An aspartate sits in a loop between a helix and a strand of the target, a DUF1652 domain-containing protein from a Pseudomonadota bacterium. The binder that meets it is a nanobody. Every structure and binding outcome here comes from computation, and none is measured.

Target sequence: MSQDAHVVRKEMGYTHKEFIRLLPRAVDGADMAVTGNRFEVADGERSLCIELGEEGERRIASFRLPMTPVSLTFTGYDKAGIEAVLDRFWRTYQKGGG

Starting nanobody: QVQLVESGGGLVQAGGSLRLSCAASGSISDFFLMGWYRQAPGKQREVVATSYSDAGTKYADSVKGRFTISRDNDKNTVDLQMNNLKPEDTADYYCRALSVDDSGPVGDYWGQGTQVTVSS

Residues are numbered sequentially along each chain, not by an antibody scheme. That aspartate, the target's Asp31, begins in contact with the binder's Tyr37, Val47 and Arg96. All swaps are in the binder, and each variant is compared with the baseline, the best design so far.

## Positions 58 and 106

What happens with K58N in CDR2 and V106I in CDR3? The variant is predicted to bind far more weakly. The binder's Lys58 hydrogen-bonds to the backbone of target Asp28, and its Val106 rests against target Val34. The variant has no reliable placement, so neither swap can be singled out.

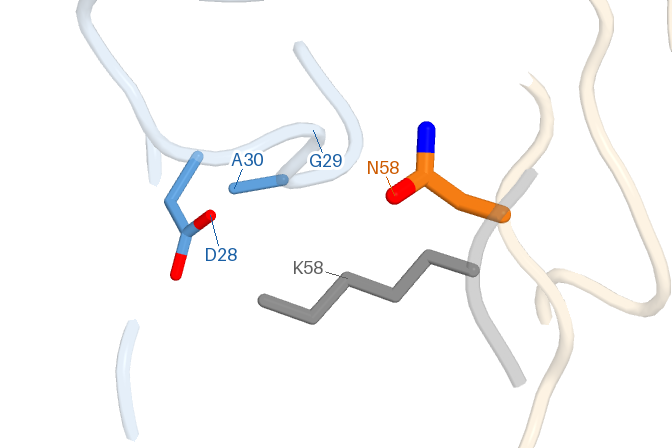
K58N beside target Asp28, Gly29 and Ala30, with the old side chain gray, the new one orange and target residues blue. These views use one predicted model apiece and draw its polar contacts as dashes; the text counts only contacts that most of the models share.

## Positions 33 and 101

How do L33M in CDR1 and D101E in CDR3 fare? They come out ahead in the prediction and enter the baseline. Met33 loses leucine's faint contact with target Asp31, while the longer Glu101 just reaches target Lys17. Elsewhere some packing is lost, but salt bridges form from binder Asp30 to target Arg21 and from binder Asp102 to target Lys17. The benefit may therefore be indirect, through better charge pairing along the helix.

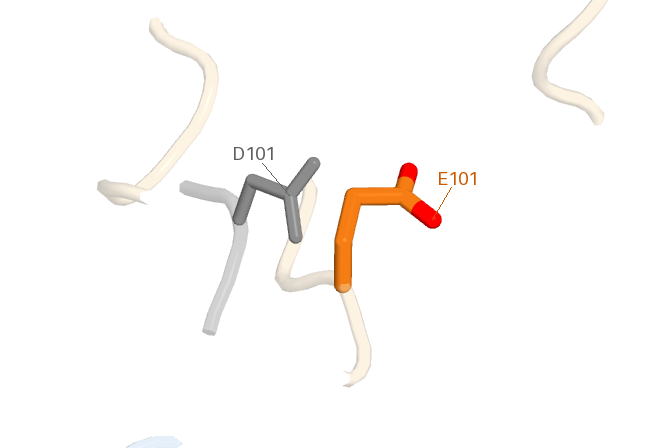
D101E, with no target residue close enough to be drawn.

## Positions 54 and 98

What follows from D54S in CDR2 and L98P in CDR3? Predicted affinity is much lower. In the baseline, binder Asp54 makes a backbone hydrogen bond with target Arg25, and binder Leu98 leans on target Val34. The variant finds no convincing binding position. Proline could distort CDR3, but the two effects cannot be separated.

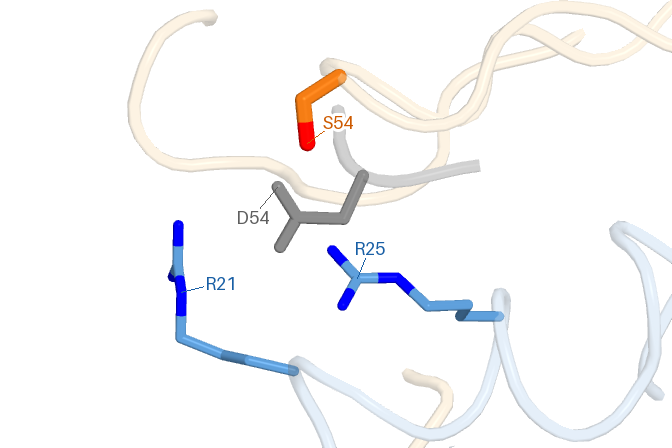
D54S near target Arg21 and Arg25, with the variant laid onto the earlier design's pose.

## Positions 32 and 108

What do F32L in CDR1 and D108R in CDR3 do? The modelled interface deteriorates sharply. Leu32 keeps phenylalanine's contacts with target Ile20 and Pro24 and adds Arg21. Arg108 hydrogen-bonds to the backbone of target Val34, which aspartate only grazes. Yet the binder's Val47, Tyr52 and Val100 each lose a contact, suggesting that local gains come with a poorer overall fit.

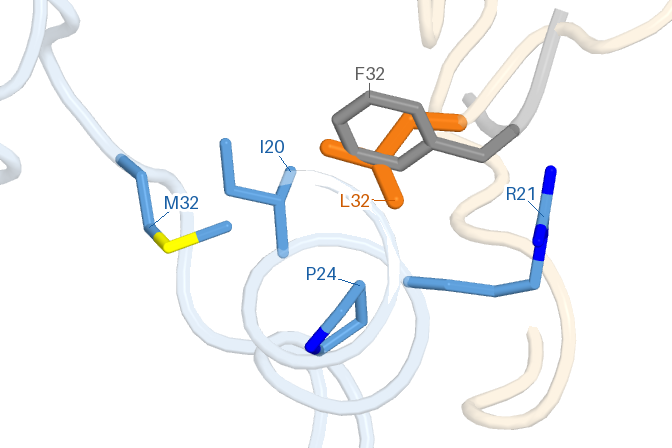
F32L among target Ile20, Arg21, Pro24 and Met32.

## Position 52

How does Y52L in CDR2 compare? It comes out behind in the prediction. Tyrosine lies across target Pro24, Gly29 and Met32 and hydrogen-bonds to the Ala30 backbone. Leucine retains only Pro24, which the binder's Ala55 stops touching. A shorter, branched side chain seems unable to span this surface.

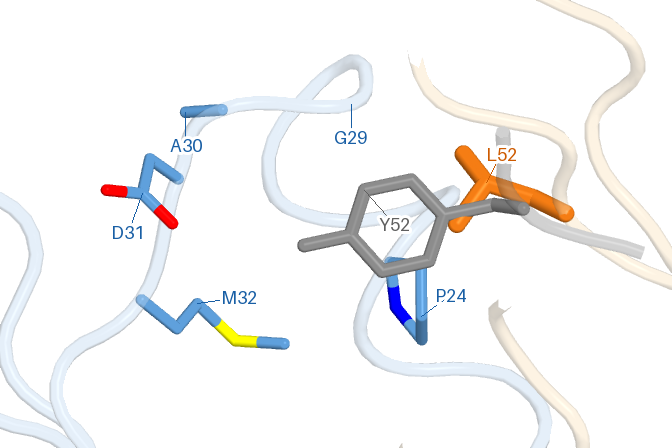
Y52L with target Pro24, Gly29, Ala30, Asp31 and Met32.

## Positions 98 and 108

What is the effect of L98I and D108V, both in CDR3? Binding is predicted to be much weaker. Binder Leu98 sits against target Val34 and Asp108 brushes it, but the variant cannot be placed with confidence. Both new side chains branch close to the backbone, which might strain the loop.

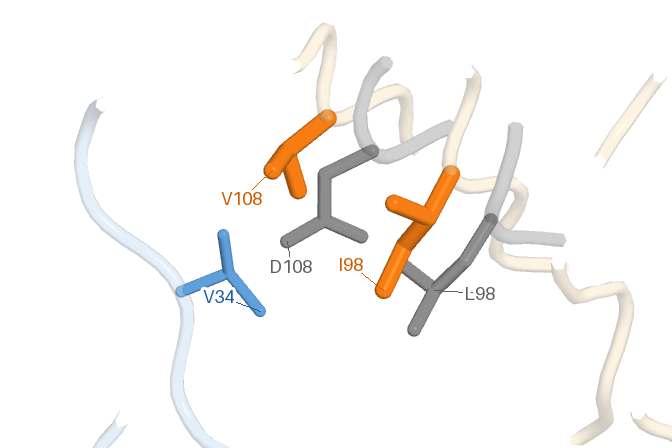
L98I and D108V near target Val34.

## Positions 52 and 106

What if Y52L is combined with V106I? The pair falls far behind in the prediction. Leu52 again holds only target Pro24, while Ile106 touches the same target residues as valine: Ile20, Val34 and Phe39. The binder gains contacts with target Arg21, but its Leu98 leaves target Val34 and its Val47 leaves target Asp31. Since Y52L alone costs less, the extra bulk at 106 probably crowds this hydrophobic patch.

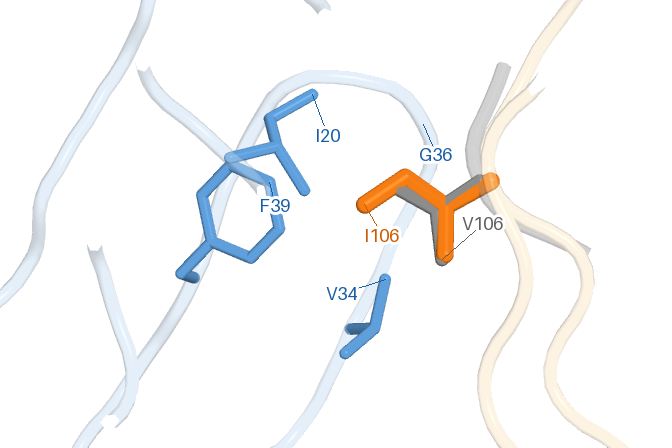
V106I among target Ile20, Val34, Gly36 and Phe39.

## Position 52 with phenylalanine

Where does Y52F lead? This variant is predicted to bind more tightly and becomes the baseline. Phe52 keeps target Pro24 and Gly29, giving up Met32 and the hydrogen bond to Ala30, while binder Ala55 gains contact with target Arg25. Taken with the leucine result, this suggests that the flat ring matters and the hydroxyl is dispensable.

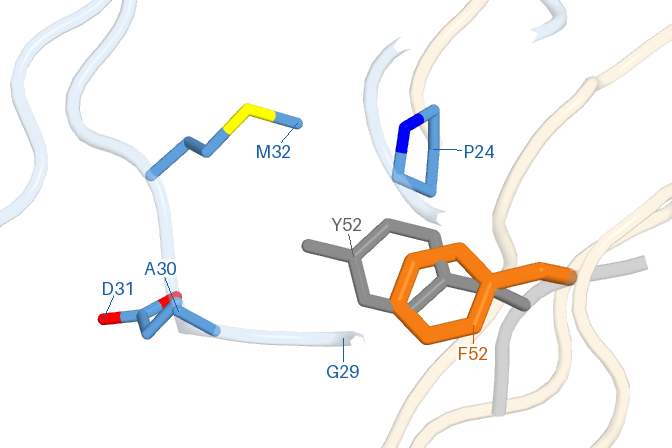
Y52F with target Pro24, Gly29, Ala30, Asp31 and Met32.

## Positions 30 and 104

How does the design respond to D30N in CDR1 and G104L in CDR3? Predicted affinity is lower. Neutral Asn30 loses the salt bridge to target Arg21. Leu104 settles against target His16 and Asn37, where glycine only skims Asn37. The lost charge pair may outweigh the added packing, though replacing a flexible glycine could also hurt.

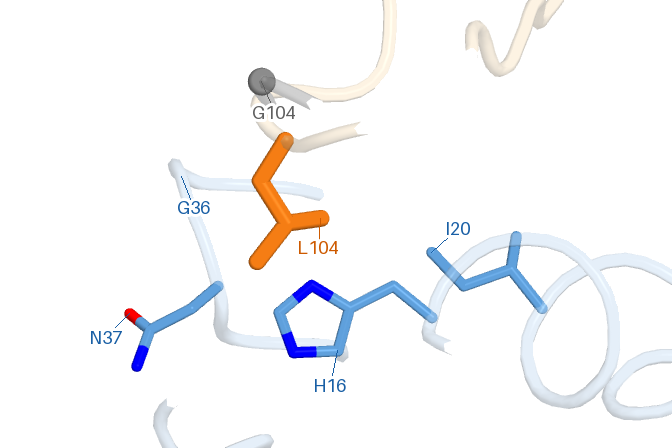
G104L near target His16, Ile20, Gly36 and Asn37.

## Positions 55 and 105

What comes of A55L in CDR2 and P105R in CDR3? The modelled interface improves, and both swaps are carried forward. Leu55 meets target Pro24 and Arg25 as alanine does, but offers more nonpolar surface. Arg105 gives up proline's contact with target Gly36 and finds no lasting partner, while binder Val100 gains target Arg21. Fuller packing at 55 or a freer CDR3 could be responsible.

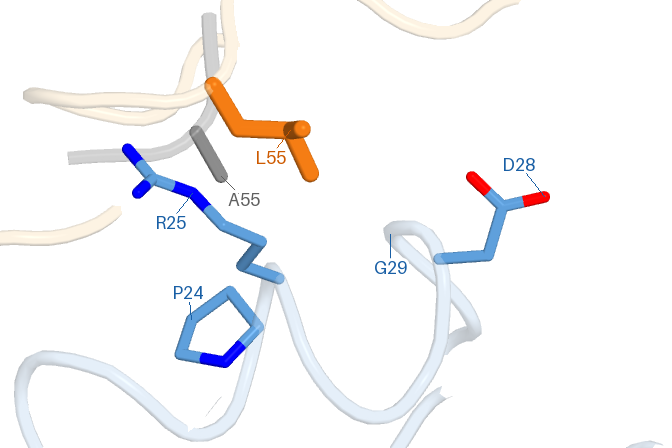
A55L beside target Pro24, Arg25, Asp28 and Gly29.

## Positions 96 and 100

How do R96F and V100Y in CDR3 affect the design? It is predicted to bind far more weakly. Binder Arg96 forms a salt bridge with target Asp31 and a hydrogen bond to the Met32 backbone, and phenylalanine can supply neither. Tyrosine may also be too large where binder Val100 nestles against target Lys17, Ile20 and Arg21. No dependable complex emerges to distinguish these explanations.

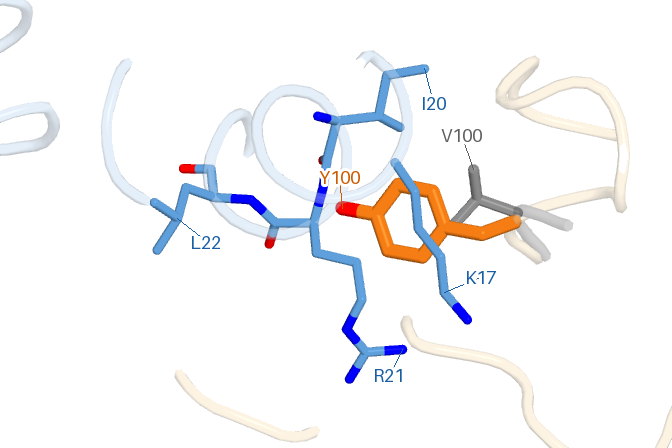
V100Y near target Lys17, Ile20, Arg21 and Leu22, with the variant laid onto the earlier design's pose.

## Positions 52 and 100

What about F52M in CDR2 with V100D in CDR3? The variant comes out far behind in the prediction, with no trustworthy placement. Methionine removes the ring lying over target Pro24 and Gly29. Aspartate might seem suited to target Lys17 and Arg21, but it also brings a charge toward hydrophobic Ile20. Either swap could account for the drop.

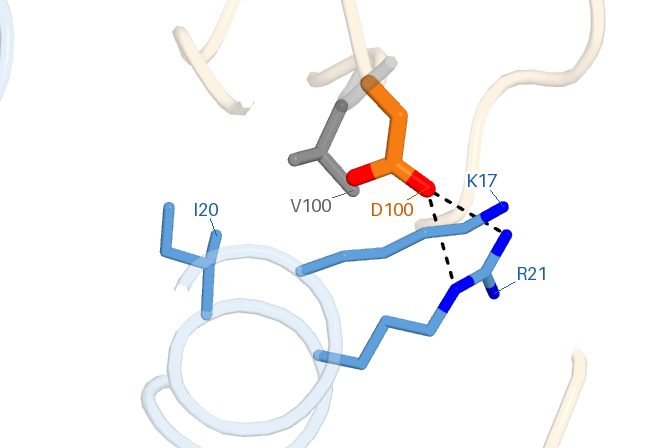
V100D beside target Lys17, Ile20 and Arg21.

## Position 103

What does S103Y in CDR3 change? The modelled interface deteriorates. Tyrosine, like serine, only brushes target His16. Meanwhile binder Asp102 loses its salt bridge to target Lys17, and binder Val100 loses target Arg21, so the bulky ring probably unsettles its neighbors.

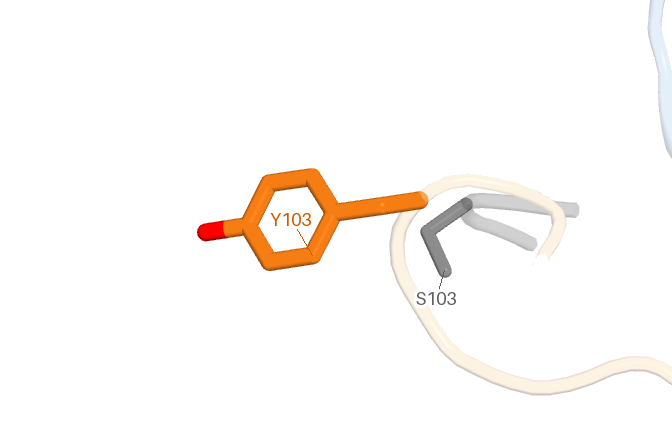
S103Y, with no target residue close enough to be drawn.

## Positions 53 and 96

How do S53L in CDR2 and R96Y in CDR3 perform? Predicted affinity is far lower. Binder Ser53 has only a marginal contact with target Arg21, whereas Arg96 pairs with target Asp31. The variant's position on the target is unresolved. Losing that salt bridge is the likelier cause, as it may be with R96F, though neither swap at 96 is tested alone.

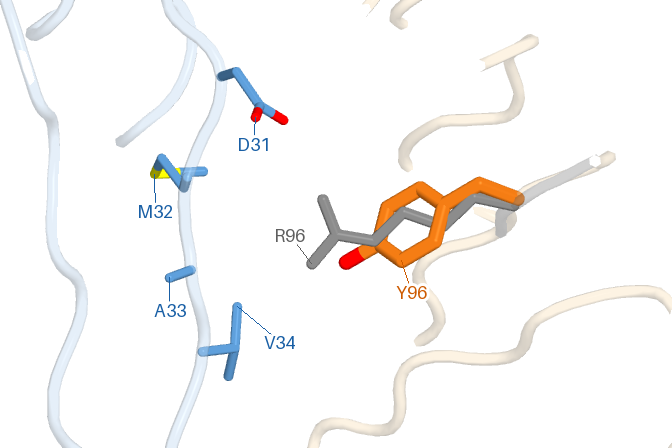
R96Y near target Asp31, Met32, Ala33 and Val34, with the variant laid onto the earlier design's pose.

## Position 102

What results from D102R in CDR3? It is predicted to bind more weakly. Aspartate's salt bridge to target Lys17 disappears, arginine makes no stable contact, and binder Val100 again loses target Arg21. A positive charge appears poorly suited to this basic helix.

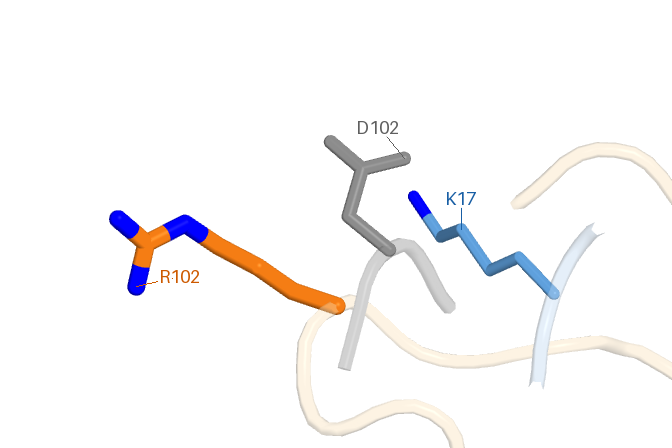
D102R near target Lys17.

## Position 108

How does D108S in CDR3 turn out? It comes out behind in the prediction. Aspartate only grazes target Val34, and serine has no consistent partner. So small a contact change does not explain the result.

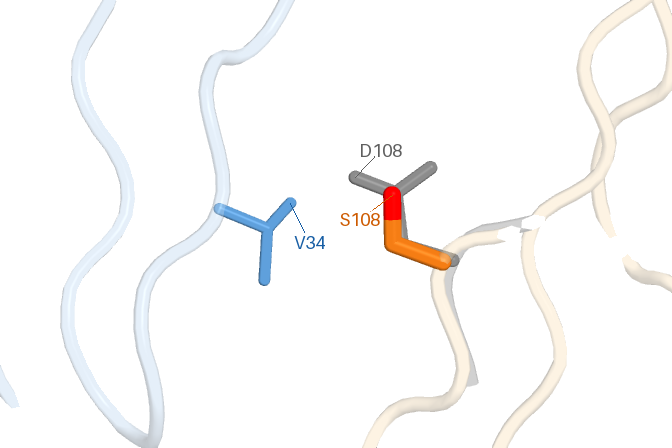
D108S near target Val34.

## What the target wants

The best design overall carries L33M, Y52F, A55L, D101E and P105R. It is predicted to bind far more tightly than the starting nanobody, with a confidently modelled interface.

Final nanobody: QVQLVESGGGLVQAGGSLRLSCAASGSISDFFMMGWYRQAPGKQREVVATSFSDLGTKYADSVKGRFTISRDNDKNTVDLQMNNLKPEDTADYYCRALSVEDSGRVGDYWGQGTQVTVSS

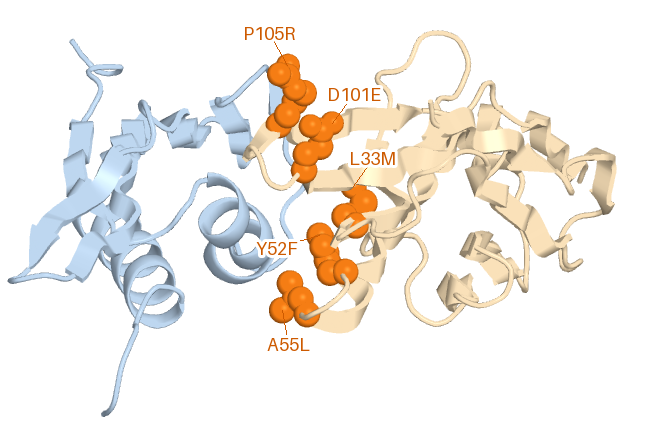
The whole final complex, with the target pale blue, the binder pale orange and side chains that differ from the start as orange spheres.

The predictions favor complementary charges. Binder Asp30 and Asp102 pair with Arg21 and Lys17 on the target's helix, while binder Arg96 and Lys58 pair with Asp31 and Asp28 in its loop. The binder's framework residues Tyr37 and Val47 also enclose target Asp31.

Alongside these charges, the predictions favor nonpolar side chains of fitting shape. Binder Phe32, Phe52 and Leu55 gather around target Pro24, and compact valines at 100 and 106 meet target Ile20, with Val106 also covering target Val34 and Phe39.

The clearest things to avoid in the binder, each tested alone, are leucine at 52, tyrosine at 103, arginine at 102 and serine at 108. Paired swaps also argue, less directly, against replacing Arg96, Leu98 or either valine.